Nanobody design against an ASCH domain-containing protein

Target sequence: MRVLAVKPKYAHNIIDGKKTIEVRSRETRIRERIAIYATSPEQKIIGTVEIVASSRCNDDIEYEIYKNEHLAPSEYYKEGKTCFWHLRRHLKFETPISYKPPKGAVVWSNFELPEGE

Starting nanobody, numbered sequentially along the chain: QVQLVESGGGLVQAGGSLTLSCVASGRTDNILAIGWFRQAPGKEREFVAAIFFIDNSTNYADSVKGRFTISRDDAKNTVYLQMNSLKPEETAVYYCAALELRYIGGRKEAKSYWGQGTQVTVSS

Every complex described here is a computed model, and every binding outcome is a prediction rather than a measurement.

1. What does L32N+K108T+A110S do to the starting nanobody, our baseline? The candidate scores far below it. The binder's Leu32 and Lys108 have no lasting target contacts to lose, while Ala110, in CDR3, hydrogen-bonds through its backbone to target Asn58. The candidate cannot be placed reliably on the target, and no single substitution can be blamed.

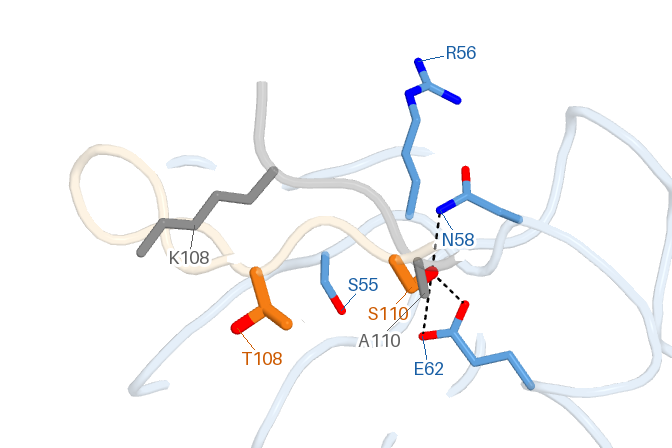
A110S and K108T with target Ser55, Arg56, Asn58 and Glu62; in close-ups, old side chains are gray, new ones orange and target residues blue. These views use one predicted model apiece and draw its polar contacts as dashes; some don't hold up in repeat predictions, and the text doesn't count them.

2. How does F52W in CDR2 fare? It is predicted to bind much more weakly. The binder's Phe52 rests against Ile65 and Tyr66 on a target helix. Tryptophan yields no dependable model, perhaps because its larger ring does not fit there.

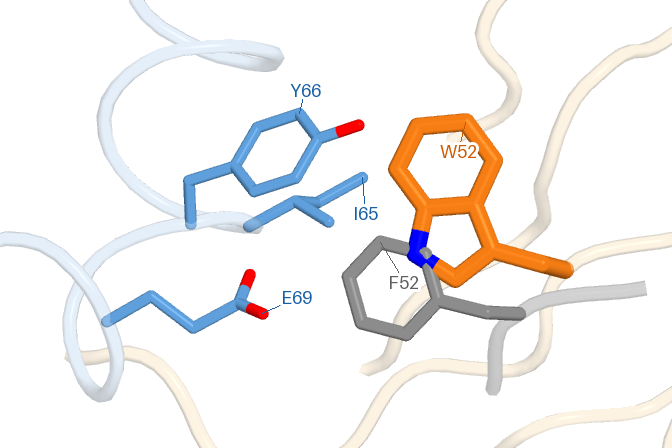
F52W with target Ile65, Tyr66 and Glu69.

3. What follows from L99A in CDR3? Binding is predicted to be severely impaired. The binder's Leu99 lies against target Glu62 and Ile65, and with alanine the binding position becomes uncertain. A methyl group is probably too short to cover this patch.

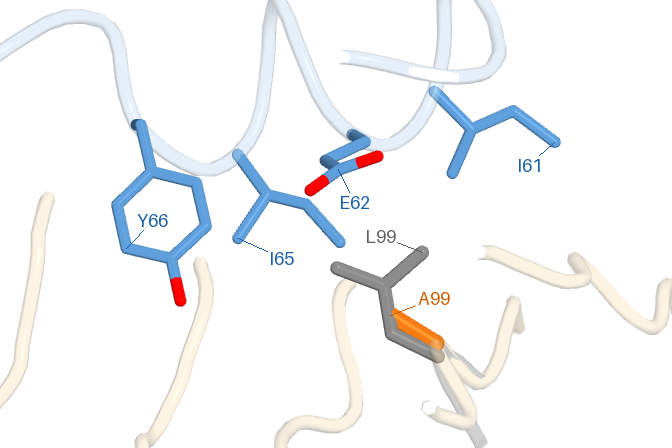
L99A, overlaid on the baseline pose, with target Ile61, Glu62, Ile65 and Tyr66.

4. Where does F52M+A110G rank? It scores below the baseline. Flexible methionine replaces the ring touching target Ile65 and Tyr66, and glycine may loosen the backbone that bonds to target Asn58. Either could matter, but the modeled complex is too uncertain to tell.

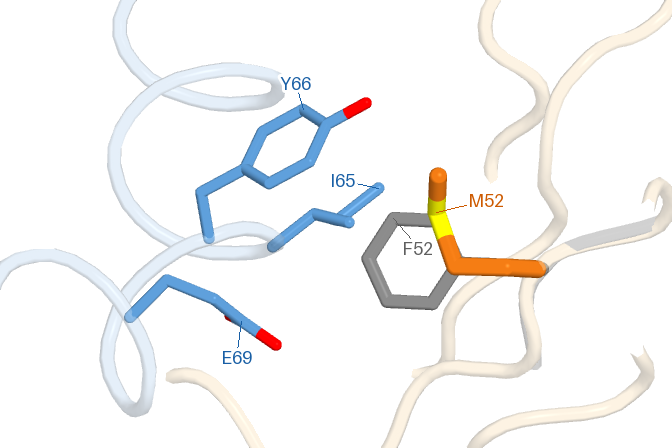
F52M, overlaid on the baseline pose, with target Ile65, Tyr66 and Glu69.

5. What is the effect of N59S in CDR2? The candidate is predicted to bind more weakly. The binder's Asn59 hydrogen-bonds to target Glu69 and the backbone of Ile65, and leans on Asn68. Serine touches and hydrogen-bonds to Asn68 but gives up the other partners, suggesting that the longer amide bridges this site better.

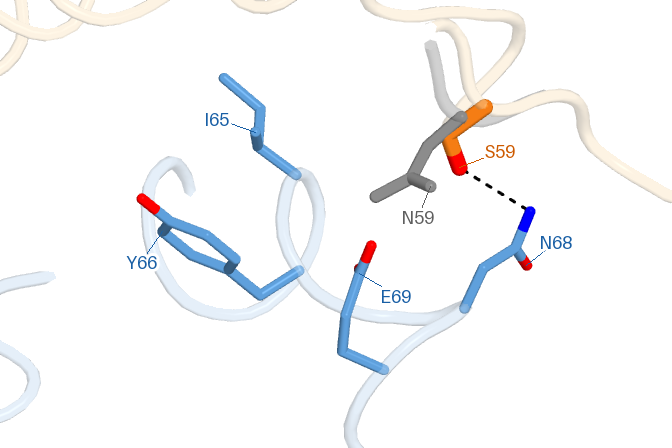
N59S with target Ile65, Tyr66, Asn68 and Glu69.

6. How does A97D+A110S+S112N in CDR3 compare? It scores far below the baseline. The binder's Ala97 grazes target Ile61, Ala110 bonds to Asn58, and Ser112 hydrogen-bonds to Asp59 while touching Ile61. No reliable arrangement emerges for the candidate. A negative charge beside hydrophobic Ile61 is a plausible cost, though it is not tested alone.

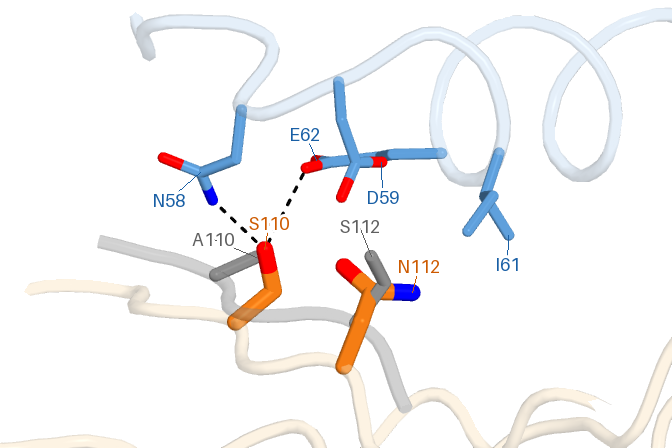
A110S and S112N with target Asn58, Asp59, Ile61 and Glu62.

7. What happens with F52I+R107Q+S112A? The combination is predicted to impair binding. The binder's Ile52 keeps target Tyr66 but loses Ile65. Gln107 gives up arginine's salt bridge to target Glu27, along with its like-charge approach to Arg56. Ala112 still touches target Ile61 but has no hydroxyl for Asp59, and the backbone bond from binder Ala110 to target Asn58 also disappears. These losses may add up.

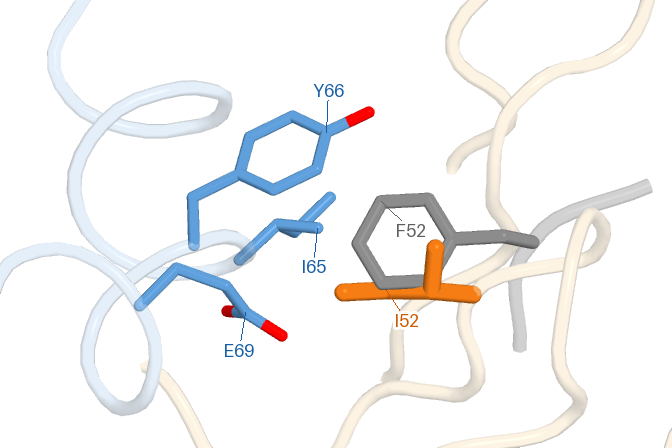
F52I with target Ile65, Tyr66 and Glu69.

8. What does N59T do? It scores far below the baseline. Asparagine's bonds to target Ile65 and Glu69 give way to a complex that cannot be modeled dependably. Like serine, threonine may lack the reach, and its branching could be a further hindrance.

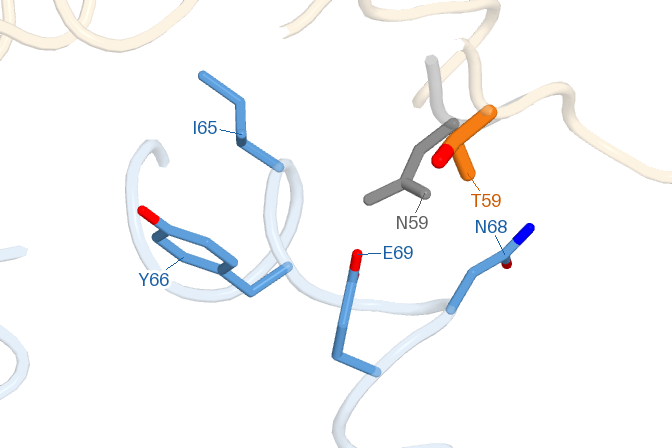
N59T with target Ile65, Tyr66, Asn68 and Glu69.

9. How does A50V+N59H+R107Y perform? Much weaker binding is predicted. Valine adds bulk where binder Ala50 meets target Ile65, histidine replaces the hydrogen-bonding amide, and tyrosine removes the charge paired with target Glu27. The candidate's placement is uncertain, and the effects cannot be separated.

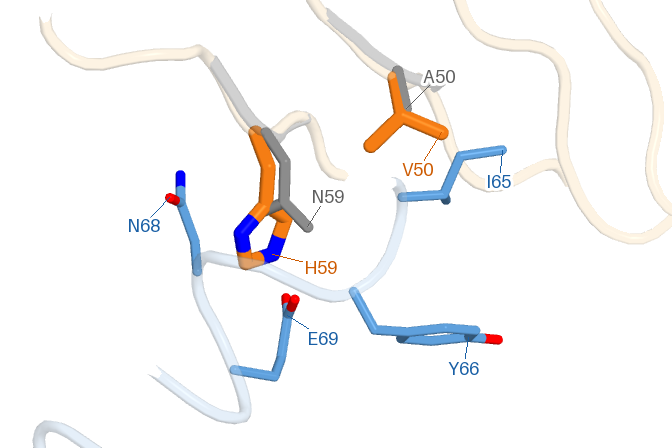
N59H and A50V, overlaid on the baseline pose, with target Ile65, Tyr66, Asn68 and Glu69.

10. What comes of A97F+E109Q? The candidate scores below the baseline. The binder's Ala97 only brushes target Ile61, and Glu109 rests on target Asn58. A phenyl ring might crowd Ile61, but without a trustworthy model the lost charge at 109 could equally be responsible.

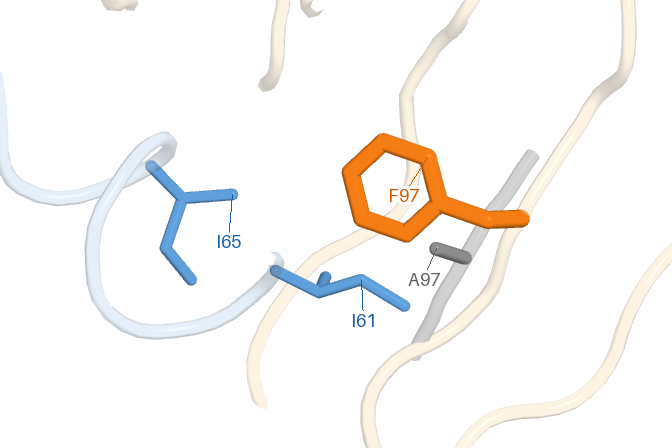
A97F with target Ile61 and Ile65.

11. Where does A97G+S112Q stand? It is predicted to impair binding greatly. Glycine removes the methyl near target Ile61, and glutamine lengthens the side chain that bonds to target Asp59. Both could disturb the fit around Ile61, although the new contacts cannot be determined.

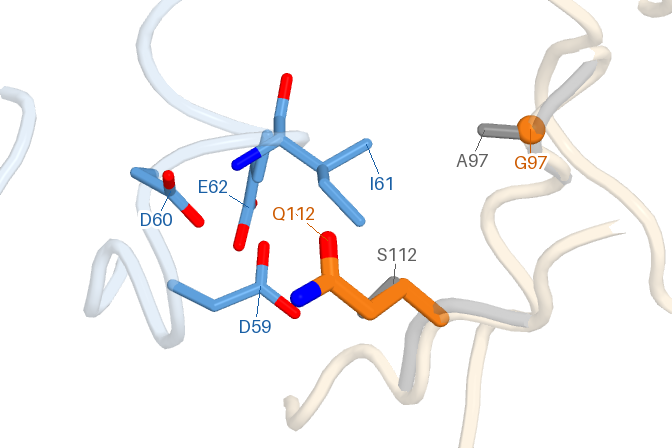
S112Q and A97G, overlaid on the baseline pose, with target Asp59, Asp60, Ile61 and Glu62.

12. How does R107I in CDR3 fare? It scores far below the baseline. Isoleucine cannot form arginine's salt bridge with target Glu27, and no credible binding position is found. In this baseline, that attraction seems to outweigh any repulsion from target Arg56.

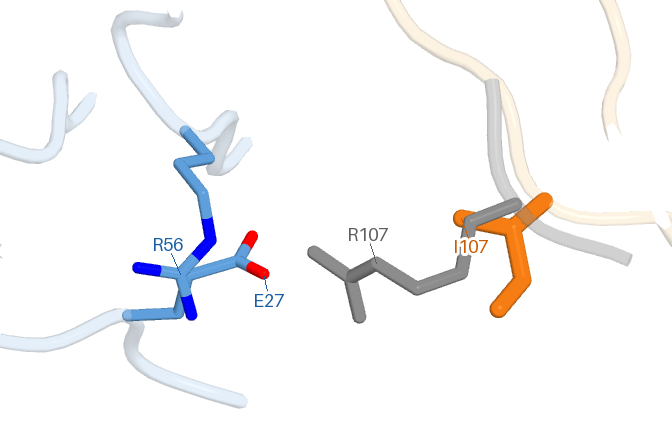
R107I with target Glu27 and Arg56.

13. What does A33G in CDR1 change? The candidate is predicted to bind more tightly and becomes the baseline. Alanine and glycine both only graze target Ile65, but the whole binder shifts. Its framework Phe37 and Trp114 gain contact with target Asp60, and its Ser57 hydrogen-bonds to target Asn68. Meanwhile, binder Phe47 and Ala50 leave target Ile65, and Phe52 leaves Tyr66. The benefit probably comes from this repositioning.

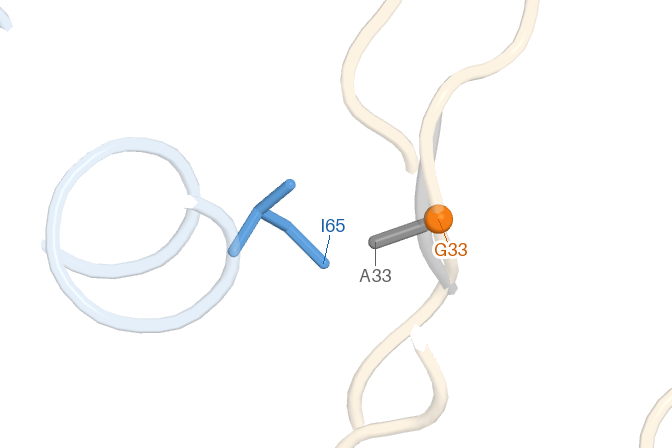
A33G with target Ile65, the old binder overlaid on the new pose.

14. What results from G33A+F53W+A110S? It scores below the baseline. The binder's Ser110 hydrogen-bonds to target Asn58 and Glu62, where alanine simply rested on Glu62, and neither ring at 53 holds a target contact. The binder shifts again: Phe37, Phe47 and Ala50 gain target Ile65, but Phe37 loses Asp60, Ser57 loses Asn68 and Leu99 loses Tyr66. Restoring Ala33 may undo the earlier repositioning.

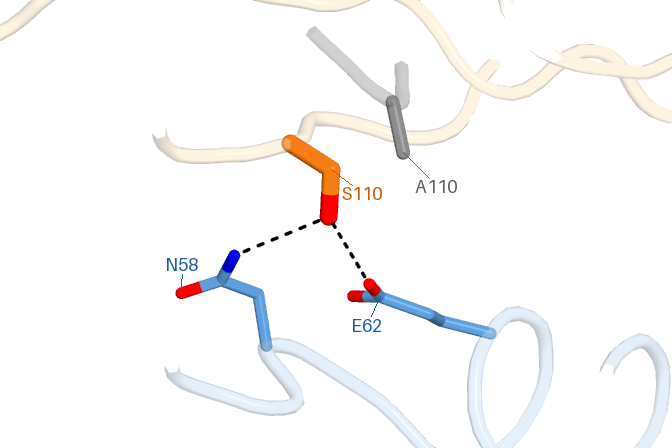
A110S with target Asn58 and Glu62.

15. How does F52L+A110S compare? It is predicted to improve binding, and both substitutions join Gly33 in the baseline. The binder's Leu52 keeps the hydrophobic contact with target Ile65, Ser110 touches target Glu62 more lightly than alanine did, and Asn59 gains a hydrogen bond to target Asn68. These modest changes do not show which substitution helps.

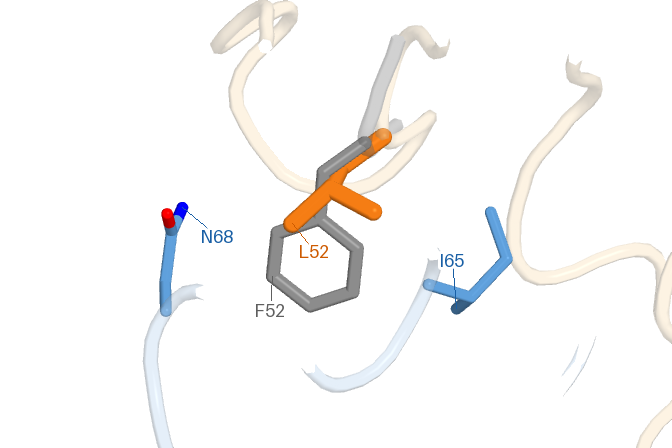
F52L with target Ile65 and Asn68.

16. What is the effect of G35L+S112N? Weaker binding is predicted. In CDR1, Gly35 barely reaches target Ile61, whereas leucine meets Ile61, Glu64 and Ile65. The binder's Asn112 keeps the bond to target Asp59 and adds contact with Ile61. However, binder Phe37 loses target Glu64 and Trp114 loses Asp60, so the extra bulk may displace the framework.

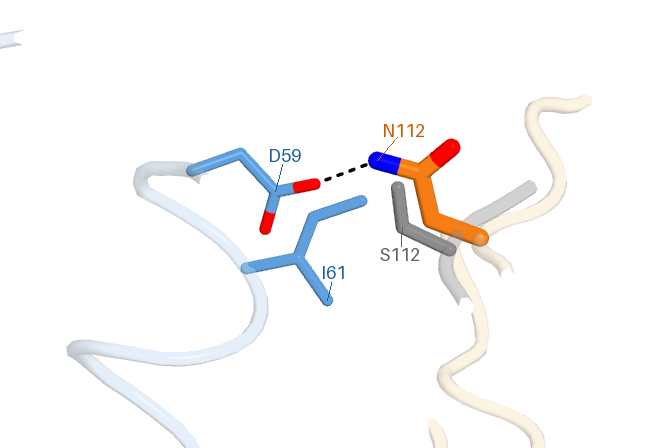
S112N with target Asp59 and Ile61.

17. What does L32A+A97P+L101I do? The candidate scores above the baseline and replaces it. The binder's Ile101 reaches target Tyr66, where leucine had no lasting contact. Pro97 stays against target Ile61, and Ala32 skims Tyr66 but no longer Ile65. Binder Ala50 regains target Ile65, Leu52 gains Tyr66, and Thr58 bonds through its backbone to Asn68. In exchange, binder Ser57 and Asn59 lose their bonds to target Asn68, and Phe37 leaves Glu64. Fuller hydrophobic coverage may explain the gain, but no substitution is isolated.

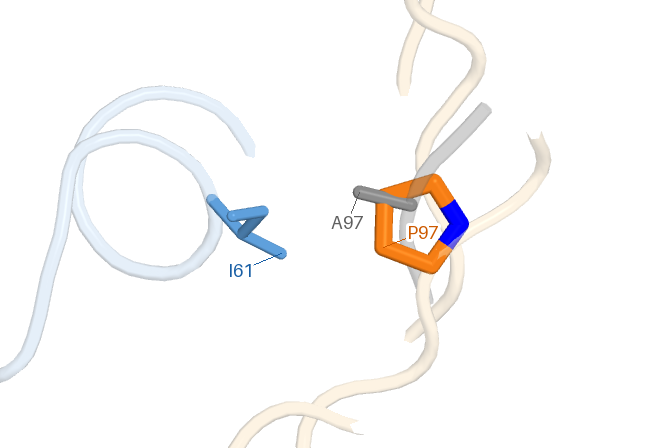
A97P with target Ile61.

The best design carries L32A+A33G+F52L+A97P+L101I+A110S. It scores far above the starting nanobody, and its interface is modeled with confidence.

Final sequence: QVQLVESGGGLVQAGGSLTLSCVASGRTDNIAGIGWFRQAPGKEREFVAAILFIDNSTNYADSVKGRFTISRDDAKNTVYLQMNSLKPEETAVYYCPALEIRYIGGRKESKSYWGQGTQVTVSS

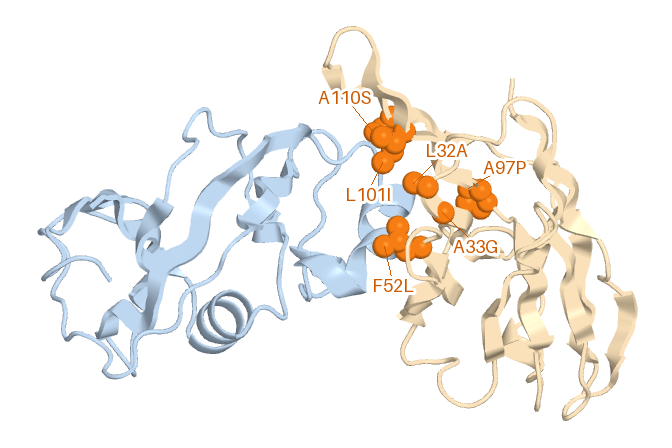
The final complex, with the target pale blue, the binder pale orange and side chains that differ from the start as orange spheres.

The predictions favor close hydrophobic coverage of the target's helix. Target Ile61 is met by binder Phe37, Pro97 and Trp114, Ile65 by Ala50, Leu52 and Leu99, and Tyr66 by Leu52 and Ile101. Binder Phe47 rests on target Glu64, and glycine at 33 appears to let the binder settle favorably.

Around this core, the models favor charged and polar partners. Binder Arg45 pairs with target Asp60, while Lys108 pairs with Glu62 and hydrogen-bonds to Ser55. Small serines at binder positions 110 and 112 meet target Asn58 and Asp59, respectively. Binder Asn59 now hydrogen-bonds to target Glu64, and the Thr58 backbone to target Asn68.

In the starting nanobody, the predictions argue against tryptophan at 52, alanine at 99, serine or threonine at 59, and isoleucine at 107, although Arg107 is not among the final contacts. Extra bulk at 35 or 112 and a charge or aromatic ring at 97 also look unfavorable, but these are tested only in combinations.